The target, kinesin light chain from Bdelloidea (possibly a single domain): MSGEDKDEAEGVVCRSIINYEKALTVQKEQLPSDHPDIARTLFNMGHCYVALTNYDQGLKLMTEALEICRKSLPSNHSDLALTYSSLGSLYVILKQNELALEYFVKASEIHYAAGKPDKRDLWITETSIRRTFS

The starting nanobody, numbered sequentially rather than by an antibody scheme: EVQLLESGGGLVQPGGSLRLSCAASGRTGLTPYLAWFRQAPGKERELVSEIDVNDSTDYADSVKGRFTISRDNSKNTLYLQMNSLKPEDTAVYYCNAAVYEDFRIKDYWGQGTLVTVSS

The site was largely helical. Binder CDR1 reached from target His47 and Val50 to Trp123, CDR2 met Val92 and Arg131, and CDR3 laid aromatic rings against Phe43, with acidic residues near Arg40 and Arg120. All structures and binding effects described here were computed, not measured.

## Variant 1

The pair p.Ser56Asn/p.Tyr100Phe was predicted to weaken binding. In CDR2, Asn56 still lay against target Arg131. In CDR3, removing the tyrosine hydroxyl eliminated hydrogen bonds to target Ser85 and Ser89, and the ring lost touch with Phe43. That looked the likelier cost, although the changes came together.

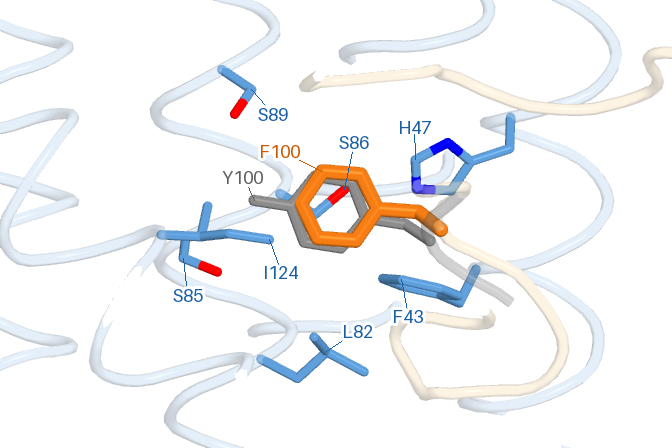
The p.Tyr100Phe change, old side chain gray and new orange, with target residues including Phe43, Ser85 and Ser89 in blue. In every panel, a dashed line is a polar contact in that particular model; the text counts only contacts that most of the models share.

## Variant 2

The CDR3 change p.Ile105Val was predicted to strengthen binding, and this variant became the incumbent. Valine gave up target Leu82, kept Asp121 and Ile124, and gained contact with Arg120 and a backbone hydrogen bond to Asp118. The shorter side chain may have let the loop settle closer, outweighing the loss of binder Tyr100's side-chain contacts with target Ser85.

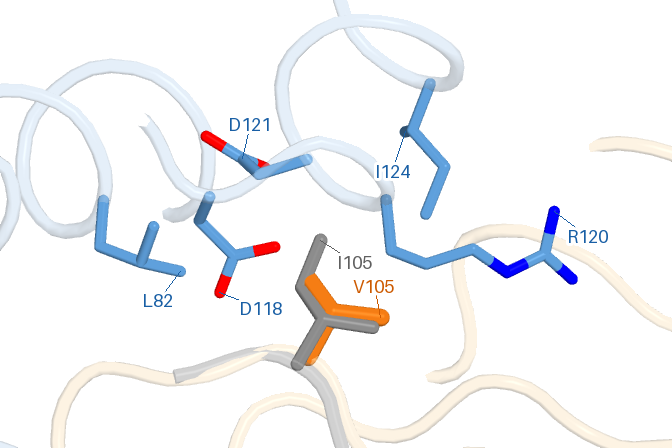
The p.Ile105Val change among target Leu82, Asp118, Arg120, Asp121 and Ile124.

## Variant 3

Combining p.Gly26Ala/p.Arg104Ile was predicted to diminish binding sharply. Binder Gly26 had only grazed target Val12 and Val13, and binder Arg104 had skimmed target Leu82 and Asp118. The variant could not be placed reliably, and such marginal contacts did not explain why.

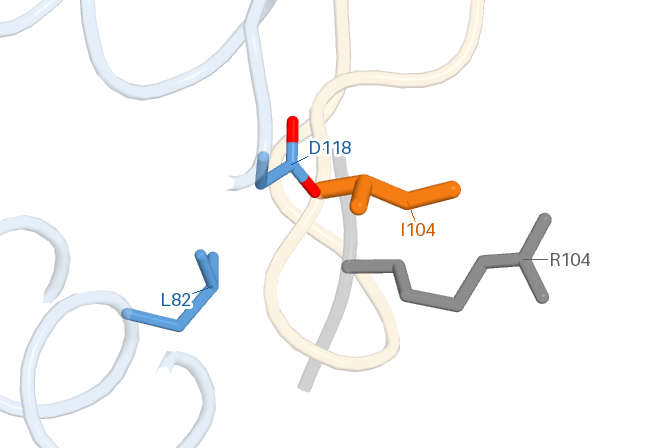
The p.Arg104Ile change near target Leu82 and Asp118, overlaid on the earlier pose.

## Variant 4

With p.Gly29Leu/p.Val53Arg, binding was predicted to weaken greatly. Binder Gly29 had sat lightly beside target His47 and Ala51, while binder Val53 rested on target Ser89, Val92 and Ile93. A long, charged arginine plausibly suited that mostly nonpolar patch poorly, but no dependable complex emerged, and either change could have been responsible.

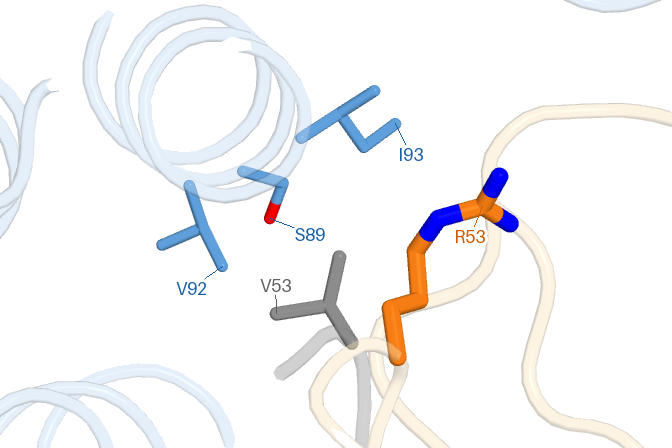
The p.Val53Arg change beside target Ser89, Val92 and Ile93.

## Variant 5

In CDR3, p.Arg104Lys was predicted to leave binding about the same, so the incumbent stayed. Lysine preserved the positive charge and the glancing approach to target Leu82 and Asp118. A hydrogen bond from binder Arg27 to target Tyr20 disappeared at little apparent cost.

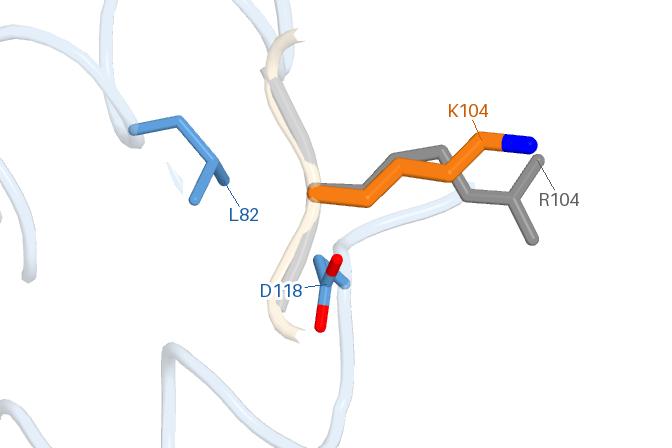
The p.Arg104Lys change near target Leu82 and Asp118.

## Variant 6

The changes p.Gly29Val/p.Phe103Asn were predicted to weaken binding severely, leaving no trustworthy pose. Binder Phe103 had nestled among target Ala39, Arg40, Phe43, Cys69 and Asp79. A small polar amide would probably fill that space poorly, though the loss of binder Gly29 confounded the comparison.

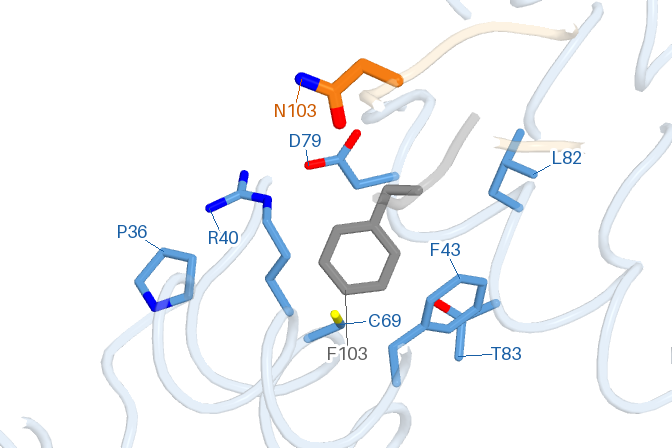
The p.Phe103Asn change near target Arg40, Phe43, Cys69 and Asp79, overlaid on the earlier pose.

## Variant 7

On its own, p.Gly29Phe was predicted to diminish binding. The new ring found no stable partner, and its CDR1 neighbours rearranged their contacts. Binder Thr28 gained target Ala51, but binder Arg27 lost target Cys48, and binder Leu30 lost target Ser86 and Leu90. The cost therefore seemed indirect, transmitted through the loop.

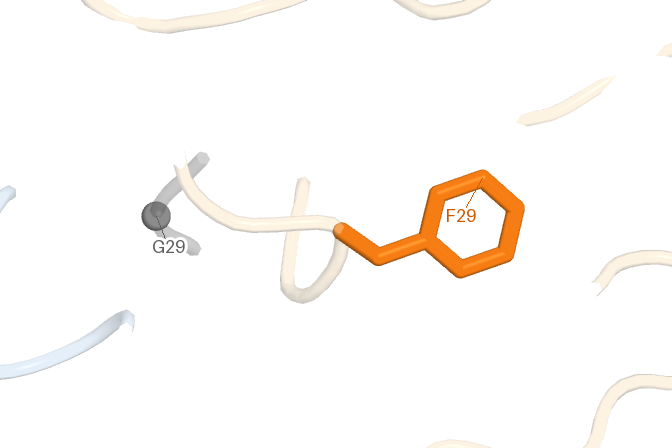
The p.Gly29Phe change, with the old binder overlaid on the new pose.

## Variant 8

The CDR1 pair p.Leu30Val/p.Tyr33His was predicted to boost binding and was carried forward. Val30 kept the hydrophobic contacts with target Val50, Leu90 and Ile93, released Ser86, and added a backbone hydrogen bond to His47. His33 stayed against target Trp123 and now hydrogen-bonded to Arg120.

Nearby, binder Arg27 traded its hydrogen bond to target Tyr20 for one to Asn44, and also met His47. Smaller side chains may have seated the whole loop better, but neither change could be credited alone.

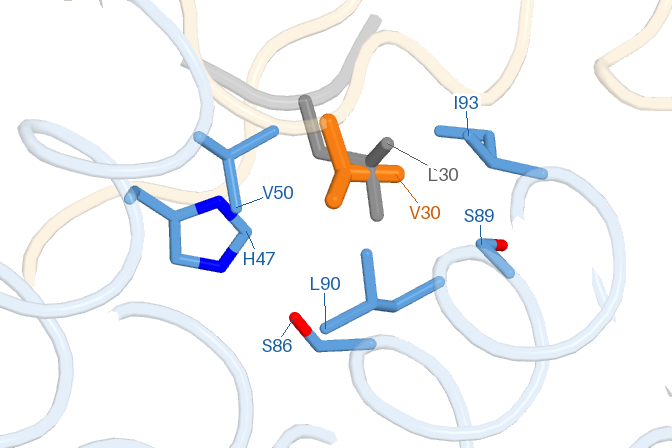
The p.Leu30Val change among target His47, Val50, Leu90 and Ile93.

## Variant 9

Tried alone, p.Ser56Asn left predicted binding essentially unchanged and was not kept. Either small polar residue could lie against target Arg131, and binder Arg27 merely lost some packing with target Asn44. Although the background differed, this pointed to p.Tyr100Phe as the liability in variant 1.

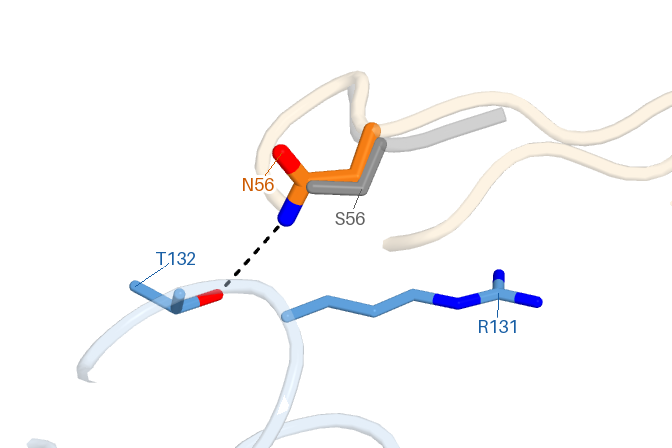
The p.Ser56Asn change beside target Arg131 and Thr132.

## Variant 10

In CDR2, p.Asp52Tyr/p.Asp58Asn was predicted to diminish binding greatly. Binder Asp58 had formed a salt bridge with target Arg131, which binder Asp52 only brushed. Removing both negative charges while adding a bulky ring probably disfavoured that arginine, though no reliable pose was available to check this.

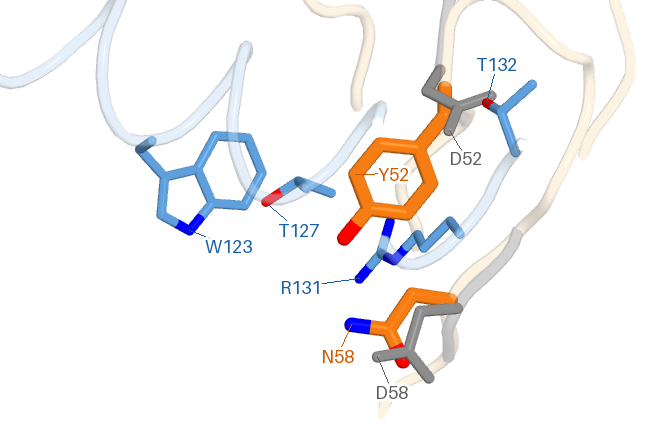
The p.Asp52Tyr/p.Asp58Asn changes near target Trp123, Thr127, Arg131 and Thr132, overlaid on the earlier pose.

## Variant 11

The single change p.Gly29Ser was predicted to weaken binding sharply. Serine made contact with target His47, but neighbouring binder Val30 lost target Leu90 and Ile93. Since even a small side chain was costly, bulk alone seemed a poor explanation. Glycine may have allowed a backbone shape that held residue 30 against its hydrophobic patch.

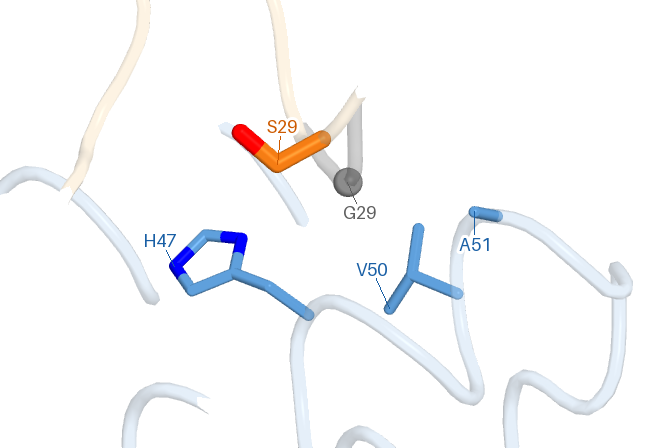
The p.Gly29Ser change beside target His47, Val50 and Ala51.

## Variant 12

Together, p.Ser56Leu/p.Val105Asn were predicted to diminish binding severely, with no convincing placement of the nanobody. Leucine put a nonpolar group where serine had met target Arg131, and asparagine put a polar one where valine had met target Arg120, Asp121 and Ile124. Either mismatch might have mattered.

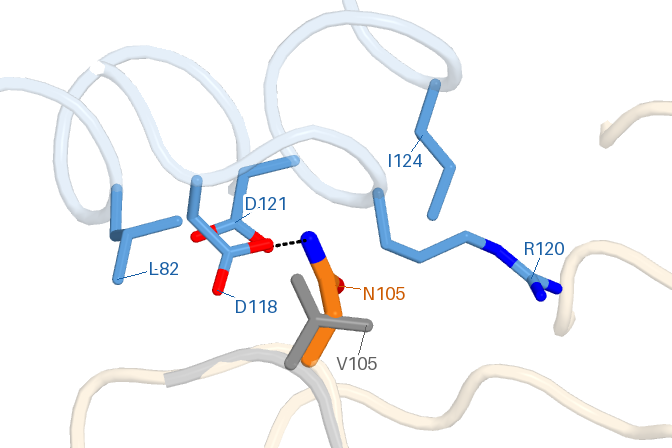
The p.Val105Asn change among target Asp118, Arg120, Asp121 and Ile124.

## Variant 13

Binding was predicted to weaken with p.Arg27Asn/p.Pro32Asn in CDR1. The shorter Asn27 kept target Cys48 but no longer reached Asn44 or His47. Asn32 retained target Ile124 and gained a hydrogen bond to Ser89, while binder Tyr100 gained one to target Asp121. These apparently did not repay the losses, which included binder His33's bond to target Arg120 and some packing by binder Val30 and Val53.

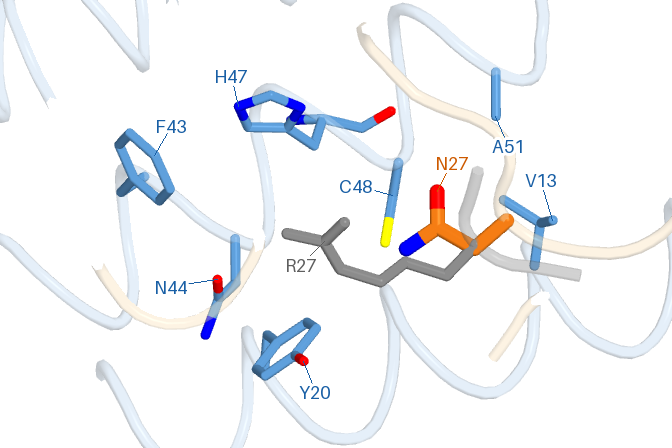
The p.Arg27Asn change near target Tyr20, Asn44, His47 and Cys48.

## Variant 14

The adjacent changes p.Gly29Leu/p.Val30Phe were predicted to diminish binding. Leu29 scarcely reached target Ala51. Phe30 covered the same patch as valine but lacked the backbone hydrogen bond to target His47, and binder Arg27 lost target Asn44 and His47. New contacts elsewhere, including a hydrogen bond from binder Asn96 to target Arg120, seemingly could not offset a less well seated CDR1.

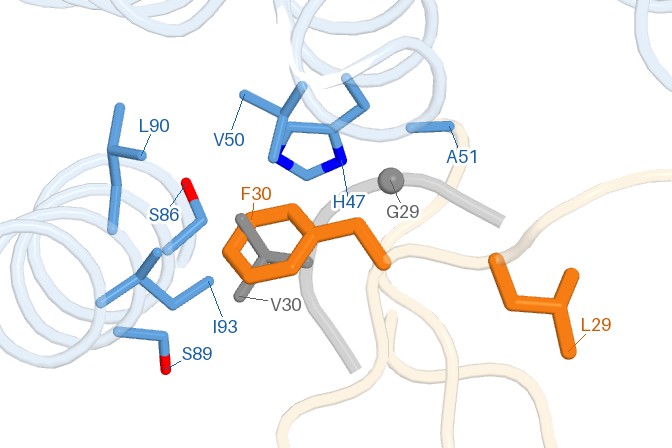
The p.Gly29Leu/p.Val30Phe changes among target His47, Val50, Ala51, Leu90 and Ile93.

## Variant 15

In CDR3, p.Tyr100Phe/p.Asp102Ser was predicted to weaken binding greatly. Phe100 again lost target Phe43 and the hydrogen bonds to Ser85 and Ser89. Ser102 kept its backbone bond to target Asn44 but lost the side-chain bond and the contact with Arg40. Stripping polar anchors from both positions probably compounded the cost.

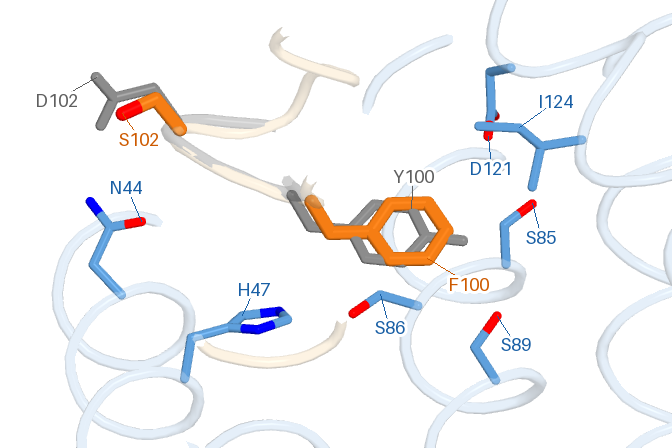
The p.Tyr100Phe/p.Asp102Ser changes near target Asn44, His47, Ser85 and Ser89.

## What the predictions favoured

The best design was variant 8, carrying p.Leu30Val/p.Tyr33His/p.Ile105Val: EVQLLESGGGLVQPGGSLRLSCAASGRTGVTPHLAWFRQAPGKERELVSEIDVNDSTDYADSVKGRFTISRDNSKNTLYLQMNSLKPEDTAVYYCNAAVYEDFRVKDYWGQGTLVTVSS

Together these changes were predicted to strengthen binding greatly over the start, with moderate confidence in the modelled interface.

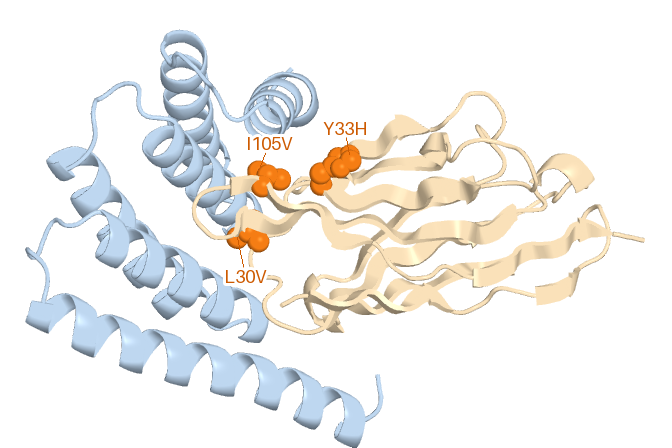
The final complex, target pale blue and binder pale orange, with changed side chains as orange spheres.

In CDR3, the predictions favoured binder Tyr100, with its hydroxyl serving target Ser85 and Ser89, and a compact valine at 105 beside target Ile124. They also supported an aromatic ring at binder 103 and aspartate at 102, though these were changed only in pairs.

In CDR1, they favoured a long arginine at 27 reaching target Asn44, glycine at 29, and Val30 together with His33, combining hydrophobic packing with hydrogen bonds to target His47 and Arg120. In CDR2, the preferred design set nonpolar Val53 against target Val92 and Ile93, and acidic binder Glu50 and Asp58 against target Arg131.

Conservative changes at binder 56 and 104 were tolerated. The predictions argued against replacing binder Gly29 or removing the Tyr100 hydroxyl and, less directly, against putting polar residues on the hydrophobic contacts or removing negative charge near target Arg131.